The starting design was a 63-residue minibinder that laid two helices against a bacterial response regulator with CheY-like receiver, AAA-type ATPase and DNA-binding domains. The target sequence may represent just one domain.

Target: MMENKKILIVDDEPPILRLLSQVFTKAGYEVFTAENARDALKIIEENNIMVMFFDLNMPVMNGMELCKRVKSIKPMSIIYAITGYASLFELSECLDVGFEDYFKKPVNVSTLLKTAESAFEKVNRWKKM

Starting binder: QSSDEEELEDELIELVLELARRDGKKARRVLKEWKKEIKKARDPDERRAIIEKYIRKARRELQ

Here is the predicted structure of the unmutated complex.
């Protein structure tokens, strides 16, 4: 049973939001998008979303801080980092704040789809316990 | 050169991510130790040597 098929994508670049939204919608997911952390938090409050993808480089509140906040509210959520610049320092911080995995842009569509599938398998297993 | 260091860093990133998927505590420990050493590096040759050291360490932890 796959009742929760909701994905939130947060990125301050509208073309990236459109691309990823199209990819996940075509694969059968219900996709929510936000251009900033404030809008993302409102969407999370209003919807039961367990699988999320955050761009790290956003103004005002970056993806690292957003992940920290969301994990404090929904500790069982599965959140992935997407970055335009990969570094060992950034990776270390991602692991500390609770990102499940970390992807460098441009992100492979096939990888994203497999990632989402794996995430929902975890969510569904956890709900049955 | 900067390109060589970048390739080594990308390799270590991939190894650490693989390690994290198996054992997150080990991955964080590897990065914590790497972080302490890299902050003391004085030039690009030292940075490359440290990254290579941690590539070998991560590979041993993966097997």
């Amino acid at each position: 049973m796959m009742e929760n098929k909701k994905i939130l994508i947060v990125d301050d670049e509208p073309p990236i939001l459109r691309l990823l939204s199209q990819v996940f919608t075509k694969a059968g997911y219900e996709v929510f998008t936000a251009e900033n952390a404030r809008d993302a938090l409102k969407i999370i409050e209003e919807n039961n979303i367990m699988v999320m993808f955050f761009d790290l480089n956003m103004p005002v509140m970056n993806g690292m801080e957003l992940c920290k906040r969301v994990k404090s509210i929904k500790p069982m959520s599965i959140i992935y980092a997407i970055t335009g610049y990969a570094s060992l320092f950034e990776l270390s911080e991602c692991l500390d704040v609770g990102f499940e995995d970390y992807f460098k842009k441009p992100v492979n569509v096939s990888t994203l789809l497999k990632t989402a599938e794996s995430a929902f398998e975890k969510v569904n297993r956890w709900k049955k316990m | 050169q900067s390109s060589d260091e970048e390739e080594l860093e990308d390799e270590l990133i991939e190894l650490v991510l693989e390690l994290a998927r198996r054992d997150g505590k080990k991955a964080r420990r590897v990065l914590k130790e790497w972080k302490k050493e890299i902050k003391k590096a004085r030039d690009p040759d030292e940075r490359r040597a440290i990254i290579e050291k941690y590539i070998r360490k991560a590979r041993r932890e993966l097997q």

All structures and outcomes here were computed, and none was measured experimentally. Residues numbered 85 and above belong to the target, and all others named belong to the binder. The first helix covered the target's Leu88, Leu91 and Tyr102, with Arg21 forming a salt bridge to Asp101, while the second lay over Phe89 and Ser92.

## Round 1

Tyrosine went in place of Ala20, which grazed the target's Leu95, and serine in place of Lys35, which touched Phe89 and hydrogen-bonded to Ser92. The variant ranked lower. Tyr20 rested against Leu95, but the short serine lost the hydrogen bond and most of the Phe89 contact, perhaps outweighing that gain.

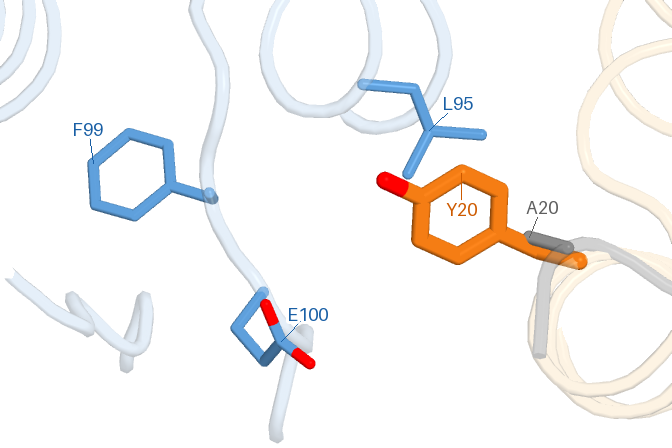
Tyrosine (orange) in place of Ala20 (gray), with the target's Leu95, Phe99 and Glu100 (blue). In every panel, a dashed line is a polar contact in that particular model; the discussion ignores those that don't recur across predictions.

## Round 2

This round put threonine in place of Asp10, which brushed Lys104, lysine in place of Arg28, which brushed Leu95 and Asp96, and lysine in place of Ile38, which lay against Phe89. Together they were expected to hurt. Thr10 made no lasting contact, Lys28 met Leu95, and Lys38 stayed on Phe89, whose ring may prefer an uncharged neighbour.

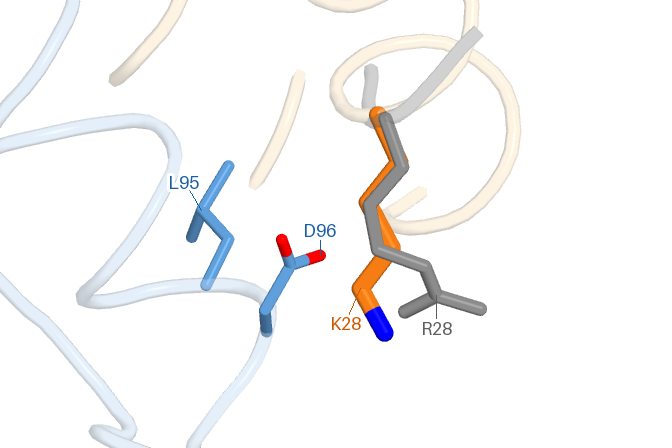
Lysine in place of Arg28, with the target's Leu95 and Asp96.

## Round 3

Alanine came in place of Glu9, which touched Ser87 and Leu88 and hydrogen-bonded to the latter's backbone, and isoleucine in place of Leu17, which contacted Leu91 and Tyr102. The pair ranked far lower. Ile17 kept both partners while Ala9 kept none, suggesting that losing the glutamate was costly.

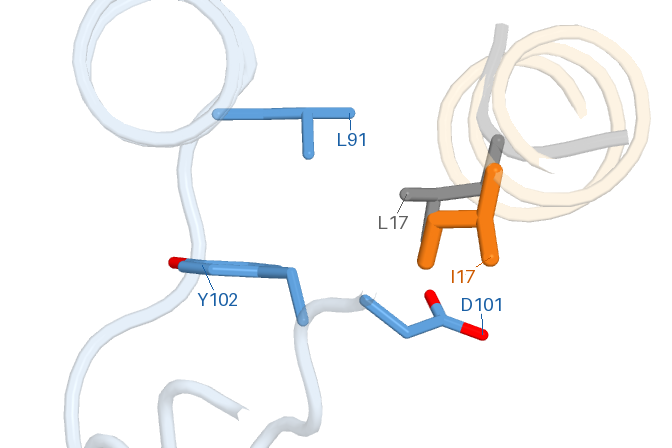
Isoleucine in place of Leu17, with the target's Leu91, Asp101 and Tyr102.

## Round 4

Glutamate was tried in place of Leu17, the partner of Leu91 and Tyr102, with alanine in place of Arg28, at the edge of Leu95 and Asp96. This ranked far lower, and the binder could not be placed reliably. A charge on that hydrophobic patch was a plausible cause.

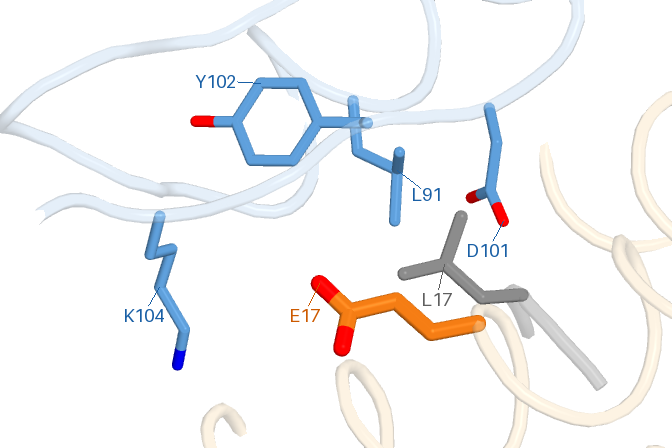
Glutamate in place of Leu17, with the target's Leu91, Asp101, Tyr102 and Lys104.

## Round 5

Arginine went in place of Glu6 and histidine in place of Lys32, neither of which had touched the target consistently. The variant ranked higher and became the working design. His32 stayed free, but Arg6 hydrogen-bonded to Tyr85 and the backbone of Ala86, so its long side chain probably extended the interface.

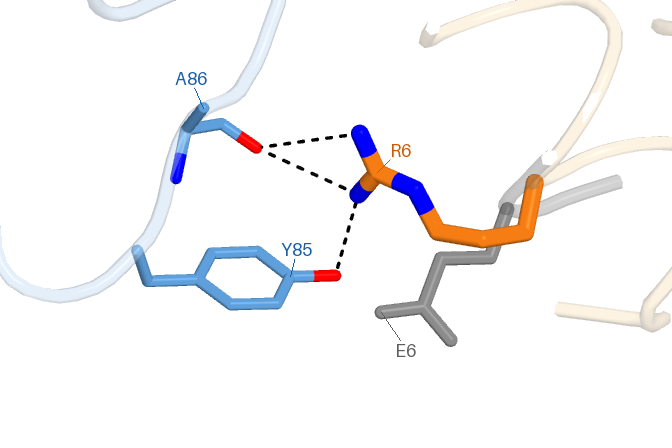
Arginine in place of Glu6, with the target's Tyr85 and Ala86.

## Round 6

Next came methionine in place of Glu9, still bonded to the Leu88 backbone, and valine in place of Ile38, on Phe89. These were expected to hurt greatly. Both retained their neighbours, but the backbone hydrogen bonds from positions 9 and 6 disappeared, which may explain the drop.

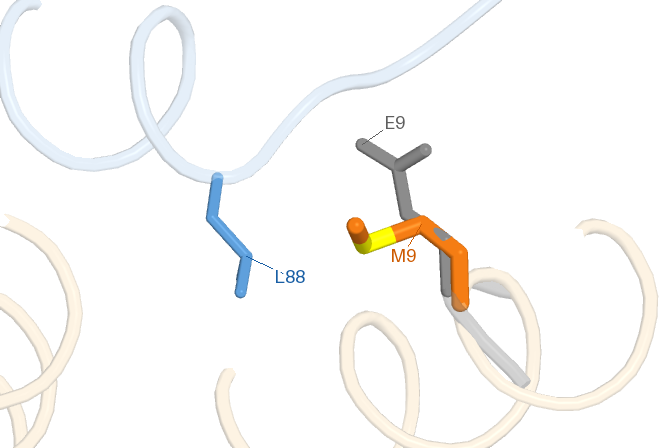
Methionine in place of Glu9, with the target's Leu88 and the old binder laid onto the new pose.

## Round 7

Tryptophan went in place of Ile13, which covered Ala86 through Leu88, aspartate in place of Leu31, on Leu91 and Ser92, and methionine in place of Lys35, on Phe89 and Ser92. The result ranked far lower, with no dependable docking arrangement. Crowding, a buried charge or a lost hydrogen bond could each have contributed.

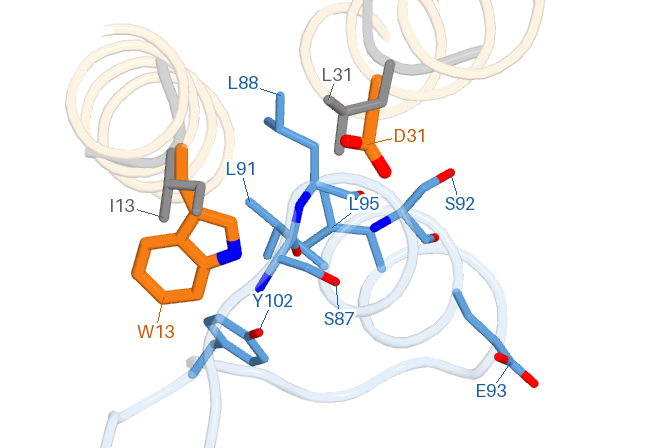
Tryptophan in place of Ile13 and aspartate in place of Leu31, laid onto the earlier pose beside the target's Leu88, Leu91 and Ser92.

## Round 8

The replacements were methionine in place of Val16, which rested on Leu91, and lysine in place of Gly24, which had no stable partner. They were expected to help and were carried forward. Met16 only skimmed Leu91, so the likelier benefit was Lys24, which formed a salt bridge with Glu100 and hydrogen-bonded to the Phe99 backbone.

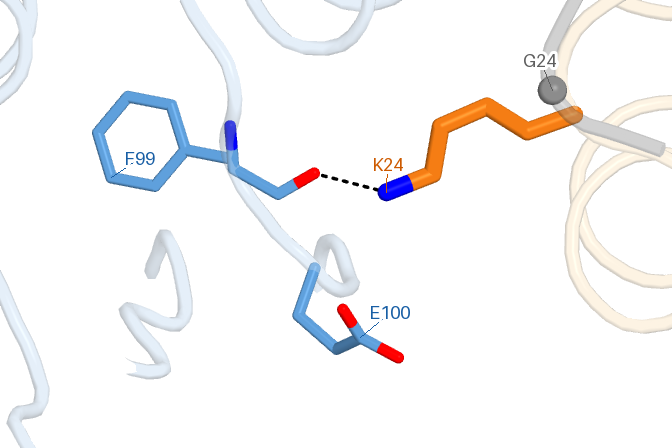
Lysine in place of Gly24, with the target's Phe99 and Glu100.

## Round 9

Leucine went in place of Ile13, over Ala86 through Leu88, isoleucine in place of Leu17, on Leu91 and Tyr102, and arginine in place of Lys35, on Phe89 and Ser92. Ranking higher, this became the working design. All three kept their partners, while Leu13 also reached Leu91 and Arg35 added a salt bridge to Asp96.

Elsewhere, Glu14 paired with Lys104 and Arg21 bonded to the Tyr102 backbone, though Arg6 and Glu9 lost their bonds to the target's backbone. Closer hydrophobic fit and new charge pairs apparently outweighed those losses.

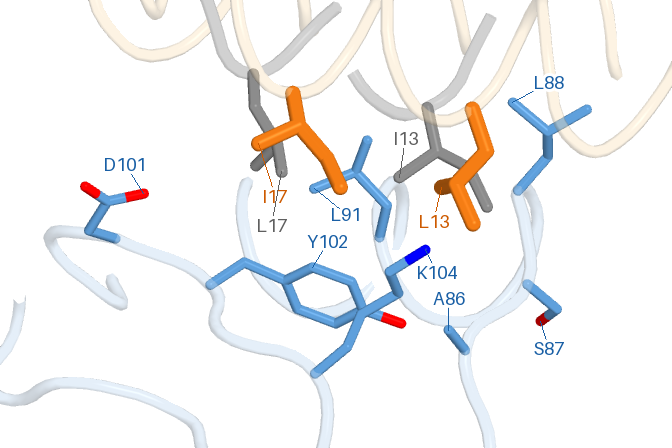
Leucine in place of Ile13 and isoleucine in place of Leu17, with the target's Leu88, Leu91 and Tyr102.

## Round 10

Alanine came in place of Leu13, which spanned Ala86 through Leu88 and Leu91, and methionine in place of Ala20, now against Leu95. The variant ranked far lower. Met20 added Asp101, but Ala13 held only Leu88, probably leaving a central hollow.

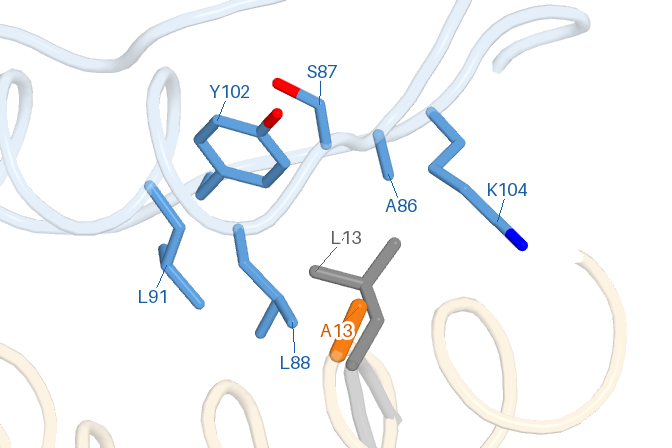
Alanine in place of Leu13, with the target's Ala86, Ser87, Leu88 and Leu91.

## Round 11

Isoleucine was tried in place of Leu12, on Leu88, with asparagine in place of His32, by now hydrogen-bonded to Asp96. The pair was expected to hurt. Ile12 still met Leu88, while Asn32 merely brushed Ser92 and Asp96, so the missing bond may have mattered.

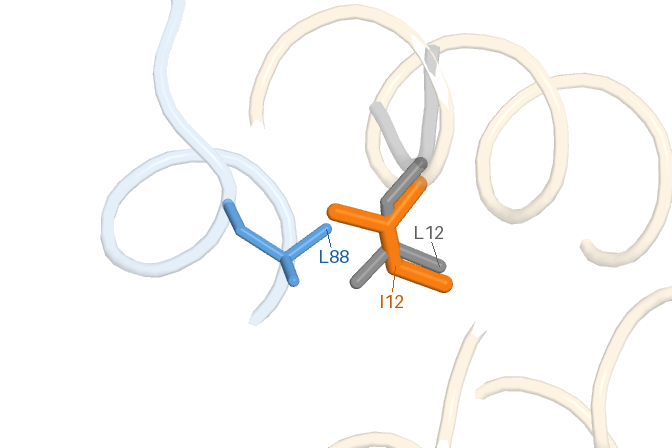
Isoleucine in place of Leu12, with the target's Leu88.

## Round 12

Asparagine went in place of Glu9, now only grazing Leu88, and leucine in place of Ala27, grazing Leu95. This ranked far lower. Leu27 pressed on Leu95, but Ile17 lost Leu91 and Ala20 lost Leu95, as though the extra bulk had propped the first helix away.

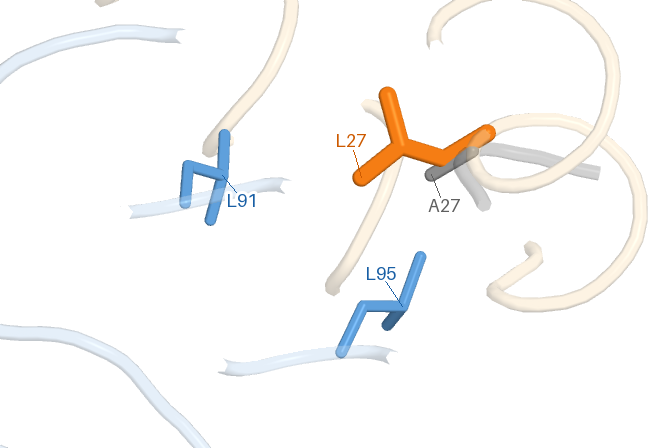
Leucine in place of Ala27, with the target's Leu91 and Leu95.

## Round 13

This round put glycine in place of Met16, on Leu88, and alanine in place of Leu31, on Leu91 and Ser92. These replacements were expected to hurt badly. Position 16 gave up Leu88 and position 31 gave up Leu91, likely thinning the hydrophobic core. Glycine may also have loosened the helix.

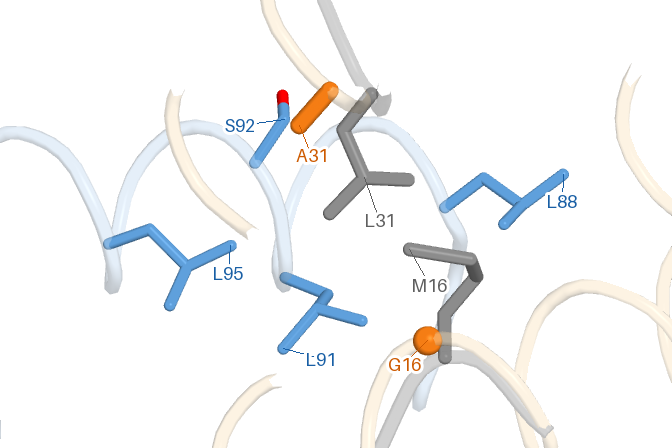
Alanine in place of Leu31 and glycine in place of Met16, with the target's Leu88, Leu91, Ser92 and Leu95.

## Round 14

Leucine came in place of Met16, on Leu88, and serine in place of Ala27, at the fringe of Leu95. The ranking hardly moved, and the working design stayed. Leu16 skimmed Leu88 and Leu91, and Ser27 skimmed Leu95, suggesting that similar sizes were tolerated.

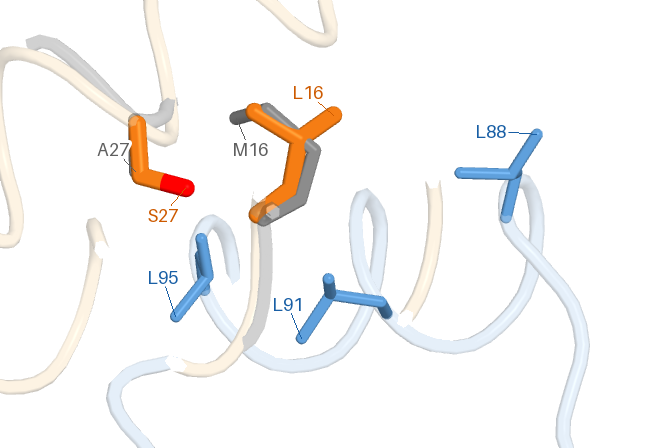
Leucine in place of Met16 and serine in place of Ala27, with the target's Leu88, Leu91 and Leu95.

## Round 15

Aspartate went in place of Glu14, paired with Lys104, and methionine in place of Lys39, which scarcely reached Phe89. The variant ranked about level and was not kept. Met39 had no lasting contact, and Asp14 preserved the salt bridge, so charge seemed to matter more than length.

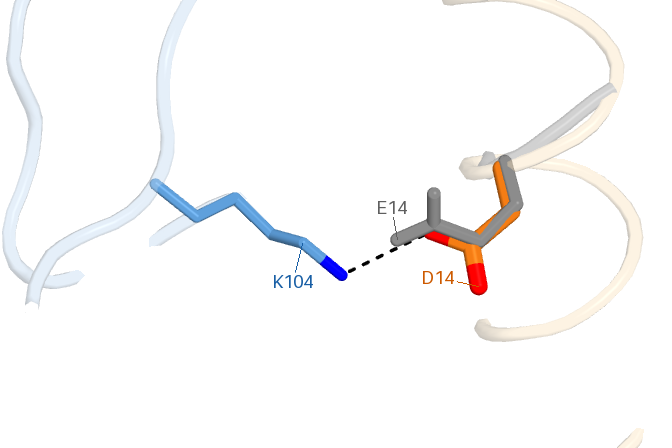
Aspartate in place of Glu14, with the target's Lys104.

## Round 16

Isoleucine was put in place of Leu13, on Ala86 through Leu88 and Leu91, and phenylalanine in place of Ile17, on Leu91 and Tyr102. The combination ranked far lower. Ile13 lost Leu91, and Phe17, despite keeping both partners, may have been too bulky. The contacts only partly explained so large a drop.

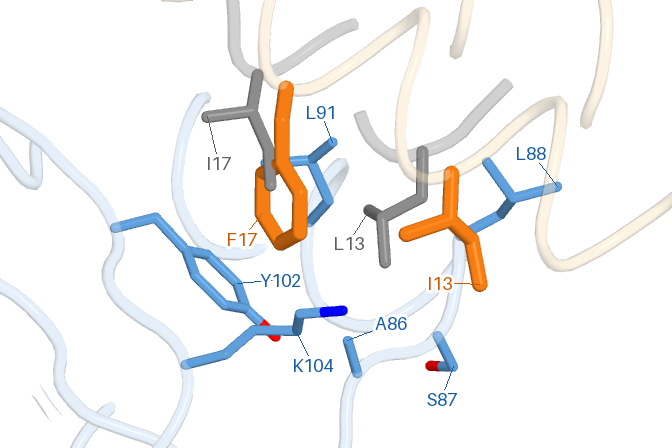
Isoleucine in place of Leu13 and phenylalanine in place of Ile17, with the target's Leu88, Leu91 and Tyr102.

## Round 17

Leucine went in place of Ala20, on Leu95, lysine in place of His32, bonded to Asp96, and phenylalanine in place of Trp34, across Leu88 and Phe89. The set was expected to hurt severely. Leu20 gained Asp101, but Phe34 lost Phe89, Lys32 and Arg28 lost their bonds to Asp96, and Ile17 left Leu91. The damage was probably shared among the replacements.

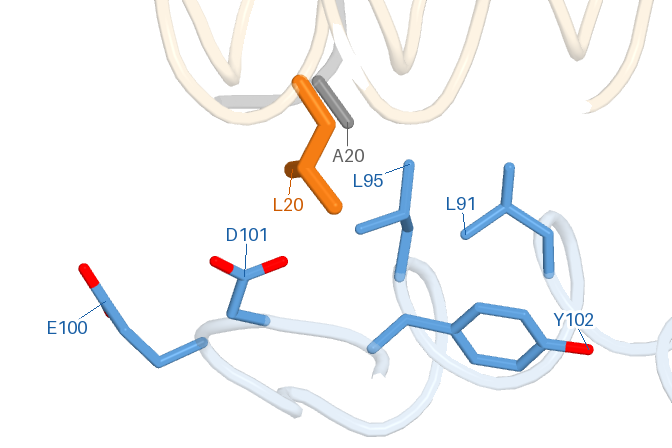
Leucine in place of Ala20, with the target's Leu91, Leu95 and Asp101.

## What the predictions favor

The best design came from round 9 and ranked far higher than the start. It carried Arg6, Leu13, Met16, Ile17, Lys24, His32 and Arg35, and its interface was confidently predicted.

Final binder: QSSDERELEDELLELMIELARRDKKKARRVLHEWRKEIKKARDPDERRAIIEKYIRKARRELQ

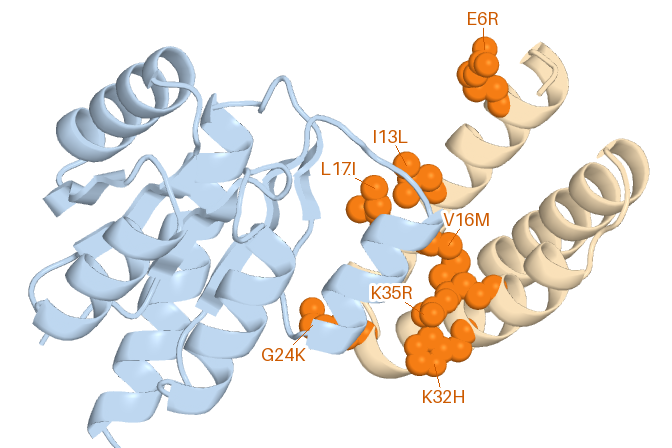
The final complex, with the target pale blue, the binder pale orange and side chains that differ from the start as orange spheres.

Because replacements always came in groups, preferences at single positions remain inferences. The predictions favor a hydrophobic core over the target's Leu88, Phe89, Leu91 and Tyr102, built from medium-sized nonpolar side chains at binder positions 12, 13, 16, 17, 31 and 38, notably leucine at 13, plus tryptophan at 34.

Around that core they favor complementary polar groups: an acid at 14 for the target's Lys104, arginine at 21 for Asp101, lysine at 24 near Glu100, and Arg28, His32 and Arg35 around Asp96. They disfavor charge in the core, shrinking 13, 16 or 31, aromatic rings at 13 or 17, and bulk at 20 or 27. They also favor keeping Glu9, since every variant without it ranked far lower, even after its contacts had faded.